Designing an antibody against a DUF2442 domain-containing protein

A protein surface crowded with both positive and negative charges poses an awkward chemical problem. A binder must pay for stripping water from those groups, and a side chain that suits one charge may repel its neighbour. Our example is a site formed largely by strands on the DUF2442 domain-containing protein from an unclassified Aequorivita. All structures and outcomes here are predicted, and none is measured.

The target sequence is: MTSKIISFEFIKDYEVRISFDDGQKFEIDLAKYLGKGFARELLDKKKFGELYIEPGGGLAWPNGYDICPVFLRNIVDKEKSELST

The starting antibody Fv is: VH: EVQLQESGPSLVKPSQTLSLTCSVTGDSITREYWSWIRKFPGNKLEYMGYISSGGNTKYHPSLKSRISITRDTSKNQYYLQLNSVTTEDTATYYCASHADGVWGAGTTVTVSS VL: DIVLTQSPATLSVTPGDSVSLSCRASQSAVNNVHWYQQKSHESPRLLIKYTDERASGIPSRFSGSGSGTDFTLSINSVETEDFGMYFCQQRFGFPYTFGGGTKLEIK

The two are predicted to dock like this:
């Protein structure tokens, strides 16, 4: 199972589209994960817009907050399983 | 529905500054990314740069020394400023939404003495 | 810069024909390639986003495919309203770039 994010693109507000290294595409509202600690700074859209892909294939910001690609992959897989029922 | 409209001069003299306005209706410019794109004679398109929802900018490397993209969120407008123009800057200029892929009608700017 | 090469430059067809337009990238654009239509005196209209997703309101005769470096726009049964210019754009690597265009014209 591949978990590396290889590209992303901003949509609106805190929504991004991500592509994994197996070609799977997924849109996600990142606001849900910005509620604590250093992540609260990222509700400022200027800081949110500094998002980049870190070497391990996760999402990261210059303030030190990151989101693990495995975590994001699990969200995608869970949502797909729920839709197929 | 998002709509974009460019405005500004149709004629600019060499060495002057080209200034264009994009008026946006149907959505707030603080929600997404906004682009400036130009089409040269001969149908060549060039992506000039963008301004993000938070006001961050990114510019085409060939224009970086002469371009500025700014906004006024209270007017729901964003702007292009291109300094030191030459006849090679003659083009149709478009503003566009990044996420929705909606373009303005375009404004043709001629750079000539 | 990721250079996009579109072929053919001109494609002459009769309404009812099915066609494929090619966009080739000099390096991988992953799936971040978009297709636009531009008719005379009009602004570009988004047809296909992210390689294969039709934009809102776009007829089902338009479809996109590909990945990596090779991308295709297909038009099944061309209609008279489809004649015009077609551009591909990549948004994987900055600066974002456009192809040189394919002109679809009546034979």
């Amino acid at each position: 199972m591949t978990s590396k994010i290889i590209s992303f693109e901003f949509i609106k507000d805190y929504e991004v589209r991500i592509s994994f290294d197996d070609g799977q595409k997924f849109e996600i509202d990142l606001a849900k994960y910005l509620g604590k600690g250093f992540a609260r700074e990222l509700l400022d859209k200027k800081k949110f817009g500094e998002l980049y892909i870190e070497p391990g294939g996760g999402l990261a910001w210059p303030n030190g907050y990151d989101i693990c690609p495995v975590f994001l992959r699990n969200i995608v897989d869970k949502e797909k399983s729920e839709l197929s029922t | 529905e998002v709509q974009l409209q460019e405005s500004g001069p149709s004629l600019v003299k060499p060495s002057q500054t080209l200034s264009l306005t994009c008026s946006v209706t149907g959505d707030s410019i603080t929600r997404e990314y906004w682009s400036w794109i130009r089409k040269f004679p001969g149908n060549k398109l060039e992506y000039m740069g963008y301004i993000s929802s938070g006001g961050n900018t990114k510019y085409h490397p060939s224009l970086k020394s002469r371009i500025s993209i700014t906004r006024d969120t209270s007017k729901n407008q964003y702007y292009l400023q291109l300094n030191s123009v030459t006849t090679e800057d003659t083009a149709t200029y478009y503003c566009a939404s990044h996420a929705d892929g909606v373009w303005g009608a375009g404004t043709t700017v001629t750079v000539s003495s | 810069d990721i250079v996009l090469t579109q072929s053919p430059a001109t494609l002459s067809v009769t309404p009812g024909d099915s066609v494929s337009l090619s966009c080739r990238a000099s390096q991988s654009a992953v799936n971040n390639v978009h297709w636009y239509q531009q008719k005379s005196h009009e602004s570009p209209r988004l047809l296909i986003k992210y390689t294969d997703e039709r934009a809102s309101g776009i007829p089902s005769r338009f479809s996109g495919s590909g990945s990596g470096t090779d991308f295709t726009l297909s038009i099944n049964s061309v209609e008279t309203e489809d004649f015009g210019m077609y551009f591909c754009q990549q948004r994987f690597g900055f600066p974002y770039t456009f192809g040189g265009g394919t002109k679809l014209e009546i034979k």

Numbering is sequential along each chain, not by an antibody scheme. At the start, the heavy chain covers target Glu9 through Asp13 and reaches the helical Lys45 and Lys46. The light chain shares target Glu9 and meets Ile6, Ser7, Arg17 and Lys25. Each mutant is made from, and compared with, the best design so far, called the working design.

The heavy-chain R31L+N56E mutant should bind far less tightly than the starting design. Leucine cannot keep the salt bridge from heavy-chain Arg31 to target Asp13, and glutamate lacks the donor with which heavy-chain Asn56 hydrogen-bonds to the backbone of target Lys46. Either loss could matter, but the mutant has no reliable pose to inspect.

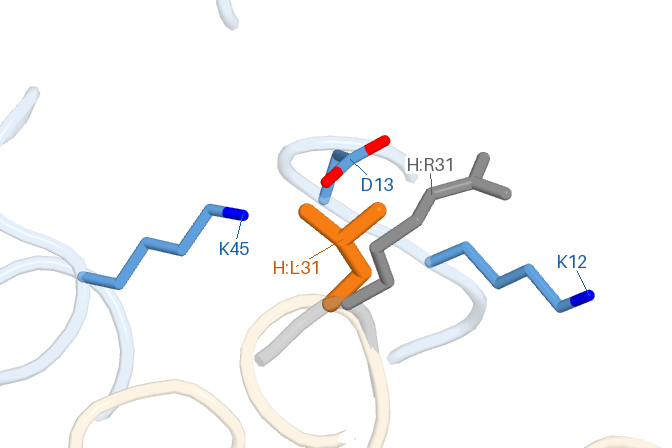
Heavy-chain R31L is overlaid on the earlier pose, with the old side chain gray, the new one orange, and target Lys12, Asp13 and Lys45 blue. Only one of the repeated predictions is pictured each time, with dashes for its possible hydrogen bonds; some don't hold up in repeat predictions, and the text doesn't count them.

Heavy-chain E32D+D100E probably makes no difference to predicted binding. The shorter heavy-chain Asp32 gives up packing on target Lys12, while Glu100 preserves the salt bridge to that lysine. Heavy-chain Arg31 and Ala99 now pack on it too, which may compensate. The starting design stays.

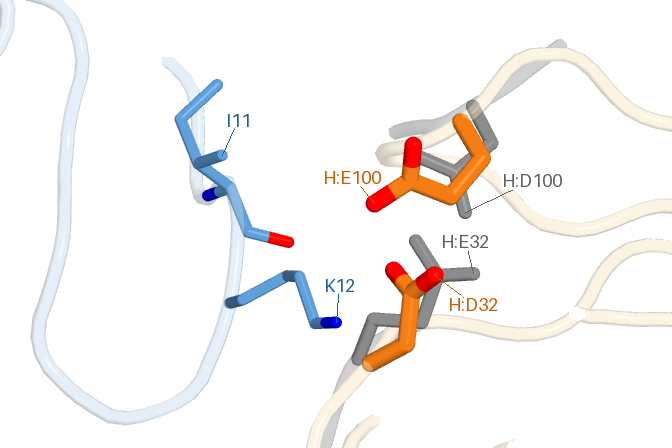
Heavy-chain E32D+D100E is shown with target Ile11 and Lys12.

For heavy-chain N56K + light-chain E53Q, the computed result is much weaker binding. Neutral glutamine cannot form the salt bridges of light-chain Glu53 to target Arg17 and Lys25, and the new lysine would bring positive charge near target Lys46. With no dependable pose, this electrostatic explanation remains an inference.

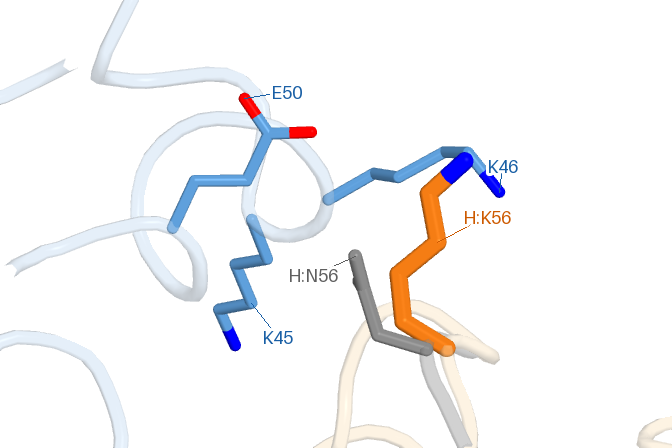
Heavy-chain N56K is overlaid on the earlier pose beside target Lys45, Lys46 and Glu50.

With heavy-chain N56S + light-chain E53W, the antibody is expected to bind more strongly. Light-chain Trp53 trades the salt bridges for packing across target Arg17, Lys25, Phe26 and Glu27. Charged side chains have nonpolar stems on which a broad ring can lie, and this may outweigh the lost ion pairs. Heavy-chain Ser56 only grazes target Lys46, and its share of the effect is unknown. Both substitutions enter the working design.

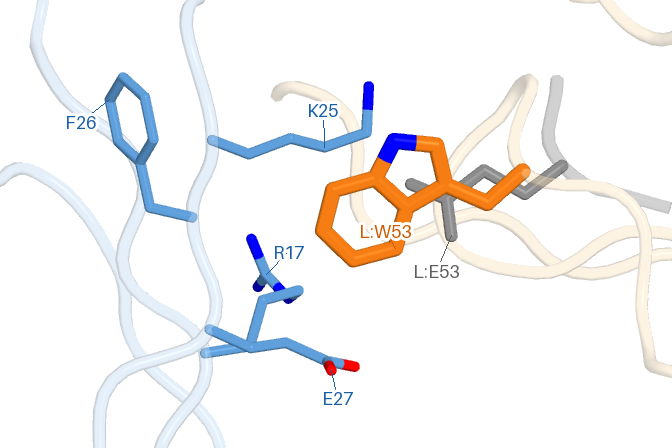
Light-chain E53W is shown with target Arg17, Lys25, Phe26 and Glu27.

Set against this working design, heavy-chain E32V+H98D is far inferior in modelled binding. Heavy-chain His98 hydrogen-bonds to target Glu9, so aspartate there would plausibly set one acid against another. Valine also removes a negative charge beside target Lys12. No convincing bound arrangement emerges to confirm either idea.

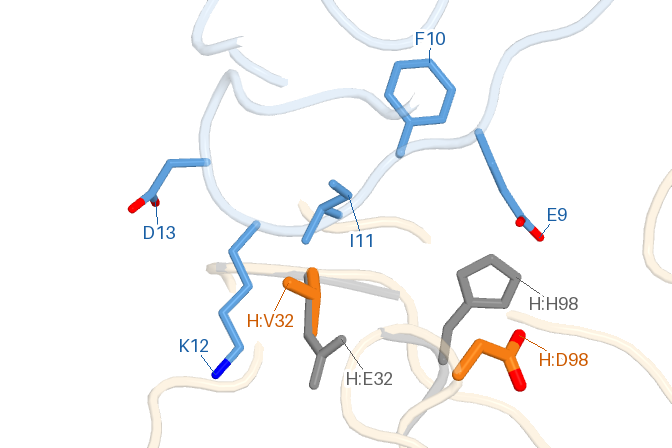
Heavy-chain E32V+H98D is overlaid on the earlier pose beside target Glu9 through Asp13.

Heavy-chain E32D+H98R makes for a better predicted binder. Heavy-chain Arg98 packs on target Glu9 and replaces the histidine's hydrogen bond with a salt bridge. Heavy-chain Asp32 draws back from target Lys12 as Ala99 of the same chain gains packing there. Charge pairing is a likely contributor, although the substitutions are not separated. Both are carried forward.

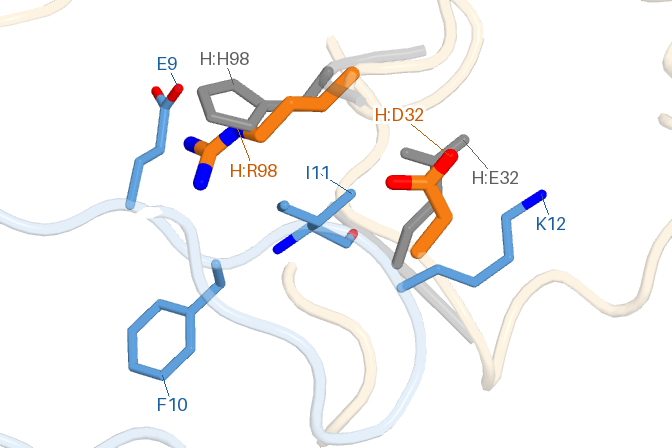
Heavy-chain E32D+H98R is shown with target Glu9, Phe10, Ile11 and Lys12.

The heavy-chain G54W + light-chain W53E mutant should bind less tightly than the working design. Heavy-chain Trp54 adds packing on target Lys45, Lys46 and Gly49, while light-chain Glu53 recovers its salt bridges at the cost of the aromatic contact. Heavy-chain Arg98 also loses its salt bridge to target Glu9. The new contacts apparently do not repay these losses.

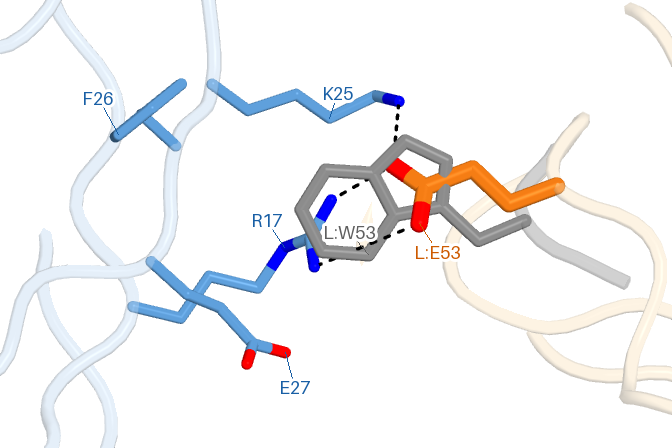
Light-chain W53E is shown with target Arg17, Lys25, Phe26 and Glu27.

Heavy-chain S53A + light-chain Y50S is predicted to improve binding. Light-chain Ser50 surrenders the tyrosine's contacts with target Glu9, but keeps packing on Arg17 and Lys25 and hydrogen-bonds to that lysine through both backbone and side chain. A small polar residue may fit this crowded spot better. Heavy-chain position 53 scarcely reaches target Lys45 before or after. Both substitutions join the working design.

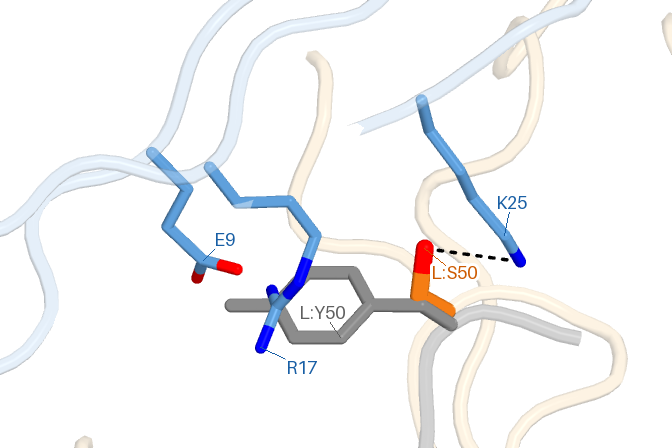
Light-chain Y50S is shown with target Glu9, Arg17 and Lys25.

Computed binding for light-chain N31F+T51V is essentially unaltered. Light-chain Phe31 exchanges a hydrogen bond to target Ser19 for packing on Ile6, Ser19, Gly23 and Lys25. Light-chain Val51 makes no lasting contact, and Ser50 beside it loses its side-chain hydrogen bond to target Lys25. Gains and losses seem to cancel, and neither substitution is kept.

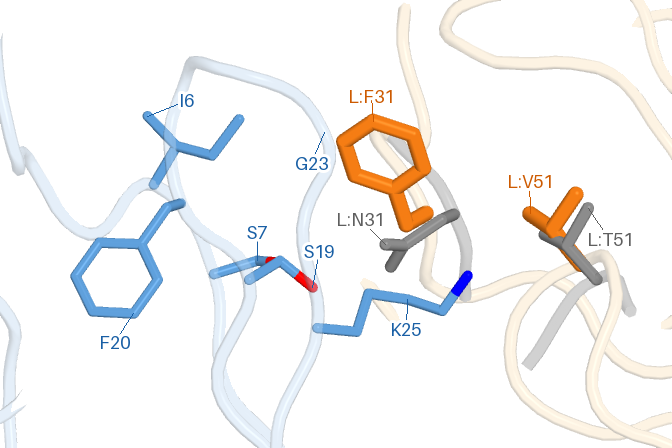
Light-chain N31F+T51V is shown with target Ile6, Ser19, Gly23, Lys25 and their neighbours.

Given heavy-chain R98K + light-chain S50D, the antibody is expected to bind less strongly. Heavy-chain Lys98 keeps the charge but loses the packing on target Glu9. Light-chain Asp50 gains a salt bridge to target Arg17, yet sits close to the like-charged Glu9 and loses some contact with Lys25. On a mixed surface, satisfying one charge can mean opposing the next.

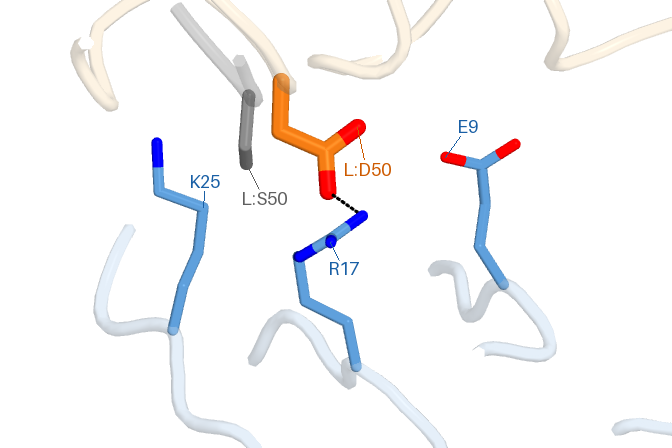
Light-chain S50D is shown with target Glu9, Arg17 and Lys25.

Compared with the working design, light-chain T51I+R91S is about indistinguishable in predicted binding. Light-chain Ser91 replaces a salt bridge to target Glu9 with a hydrogen bond and removes a positive charge near target Arg17, perhaps an even trade. Light-chain position 51 stays at the fringe of target Lys25. The working design is unchanged.

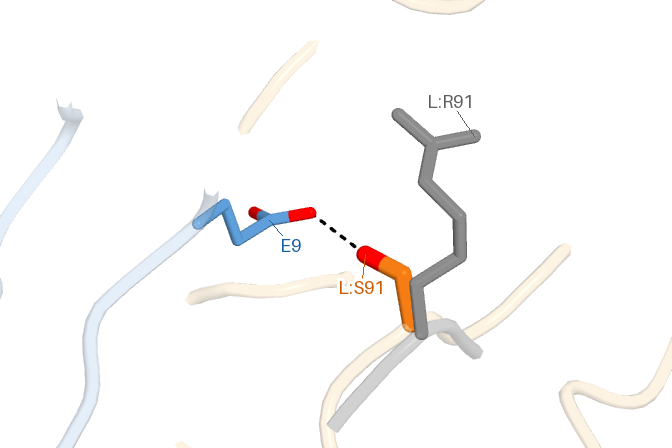
Light-chain R91S is shown with target Glu9.

Heavy-chain Y33F+A99V makes for a worse binder in the model. Heavy-chain Phe33 still rests on target Phe10, and heavy-chain Val99 on target Ile11 and Lys12, so the direct contacts do not explain the result. Losses elsewhere, including the backbone hydrogen bond from heavy-chain Arg31 to target Asp13, suggest a subtle shift in fit.

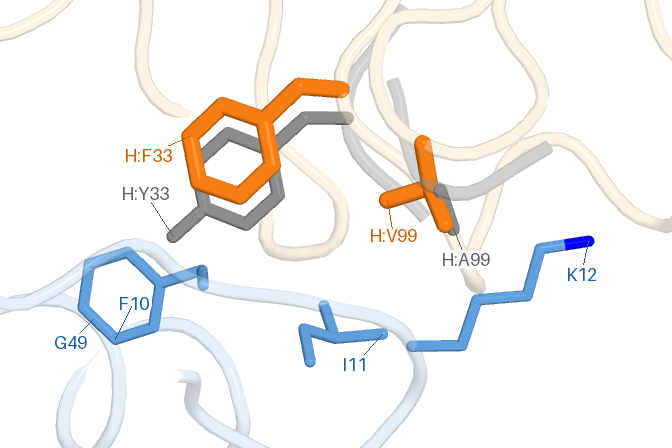
Heavy-chain Y33F+A99V is shown with target Phe10, Ile11, Lys12 and Gly49.

The heavy-chain Y33L + light-chain H34R mutant is predicted to bind far less tightly. Leucine removes the aromatic ring that meets target Phe10. Light-chain His34 only brushes target Glu9 and Arg17, and a long arginine there might crowd an already positive region. No trustworthy pose is available to distinguish these possibilities.

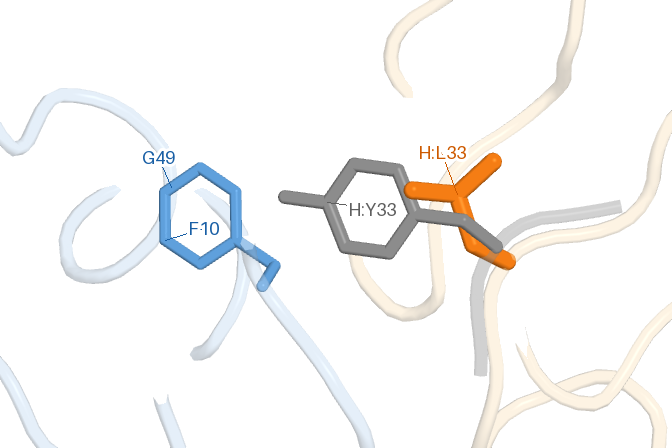
Heavy-chain Y33L is overlaid on the earlier pose beside target Phe10 and Gly49.

Heavy-chain R31Q + light-chain F92H greatly impairs predicted binding. Heavy-chain Gln31 retains the backbone hydrogen bond and packing with target Asp13 but not the salt bridge, and heavy-chain Asp100 loses its bridge to target Lys12. Light-chain His92 hydrogen-bonds to target Ser7 in place of packing on it. The lost ion pairs are a plausible cause, though the light-chain change may contribute.

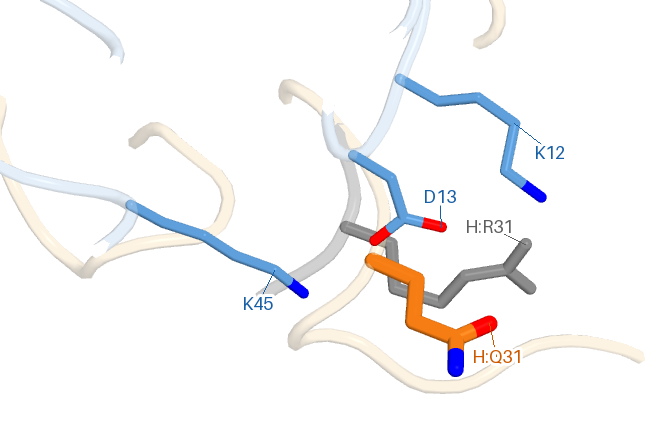
Heavy-chain R31Q is shown with target Lys12, Asp13 and Lys45.

The computation for light-chain V30I+S50K gives much weaker binding. Light-chain Ser50 lies against target Arg17 and Lys25, where lysine would add both bulk and like charge. That seems more disruptive than enlarging light-chain Val30 against target Ile6, but the mutant cannot be placed with confidence.

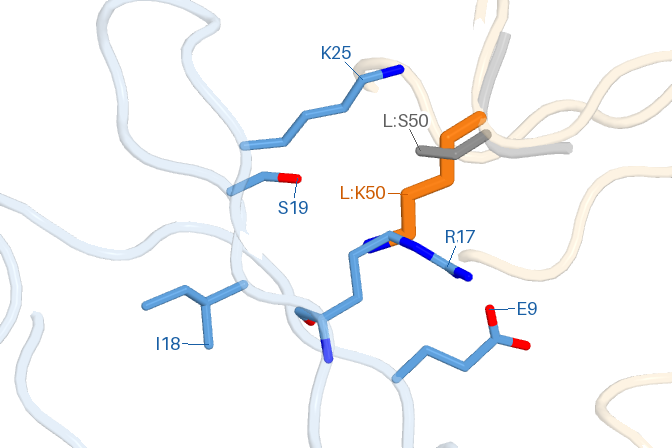
Light-chain S50K is overlaid on the earlier pose near target Glu9, Arg17 and Lys25.

If the antibody carries light-chain N32P+S50G, it is expected to bind far less strongly. Light-chain Gly50 keeps only the backbone hydrogen bond to target Lys25, and light-chain Pro32 loses the asparagine's faint contacts. Packing by light-chain Arg91 on target Glu9 and by light-chain Phe92 on target Ser7 also disappears. Proline and glycine both alter backbone preferences, so the loops may be disturbed.

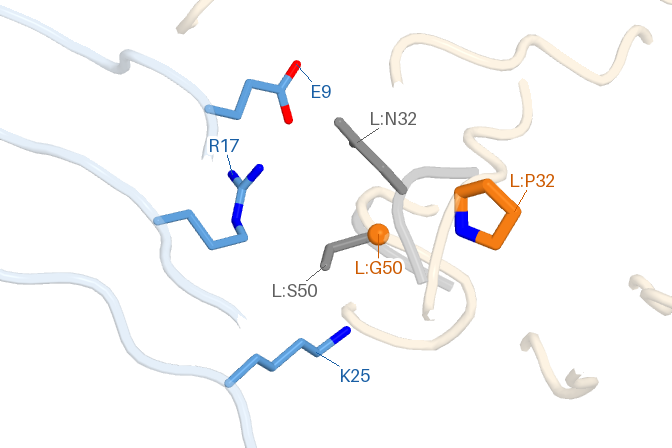
Light-chain N32P+S50G is shown with target Glu9, Arg17 and Lys25.

Set against the working design, heavy-chain R98H + light-chain S50Y is inferior in computed binding. Both restored residues hydrogen-bond to target Glu9, but the serine's bonds to target Lys25 vanish, as does a salt bridge from light-chain Lys49 to target Glu27. This supports the value of at least one of the two reversed substitutions, without saying which.

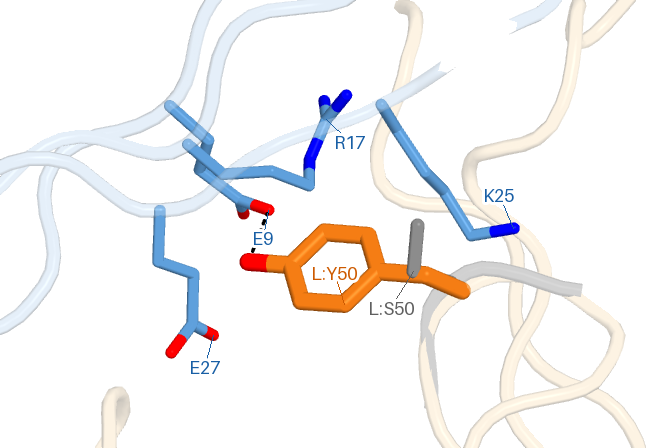
Light-chain S50Y is shown with target Glu9, Arg17, Lys25 and Glu27.

The best design overall carries heavy-chain E32D+S53A+N56S+H98R and light-chain Y50S+E53W. It is predicted to bind far better than the start, with a confidently modelled interface.

Its sequence is: VH: EVQLQESGPSLVKPSQTLSLTCSVTGDSITRDYWSWIRKFPGNKLEYMGYISAGGSTKYHPSLKSRISITRDTSKNQYYLQLNSVTTEDTATYYCASRADGVWGAGTTVTVSS VL: DIVLTQSPATLSVTPGDSVSLSCRASQSAVNNVHWYQQKSHESPRLLIKSTDWRASGIPSRFSGSGSGTDFTLSINSVETEDFGMYFCQQRFGFPYTFGGGTKLEIK

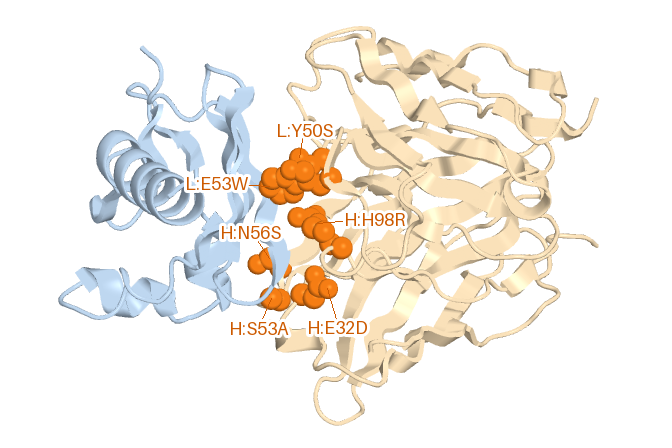
The final complex is shown with the target pale blue, the antibody pale orange, and side chains that differ from the start as orange spheres.

Around target Arg17 and Lys25, the predictions favor a broad aromatic ring at light-chain 53 and a small hydrogen-bonding residue at light-chain 50, alongside the salt bridge from light-chain Asp52. At target Glu9, they favor arginine at heavy-chain 98, which in the final design contributes packing rather than a salt bridge. Light-chain 91 appears to accept either a charged or a neutral polar partner for that glutamate.

Along target Phe10 to Asp13, the favored designs keep heavy-chain Tyr33 and the small Ala99 for packing, Arg31 to pair with the target's aspartate, and acids at 27 and 100 to pair with its Lys12. Light-chain Val30 and Phe92 supply nonpolar cover for target Ile6 and Ser7.

The predictions argue against either charge at light-chain 50 or heavy-chain 56, an acid at heavy-chain 98, a neutral residue at heavy-chain 31, and proline and glycine at light-chain 32 and 50. Because every mutant changes a pair of residues, each single-position preference remains an inference.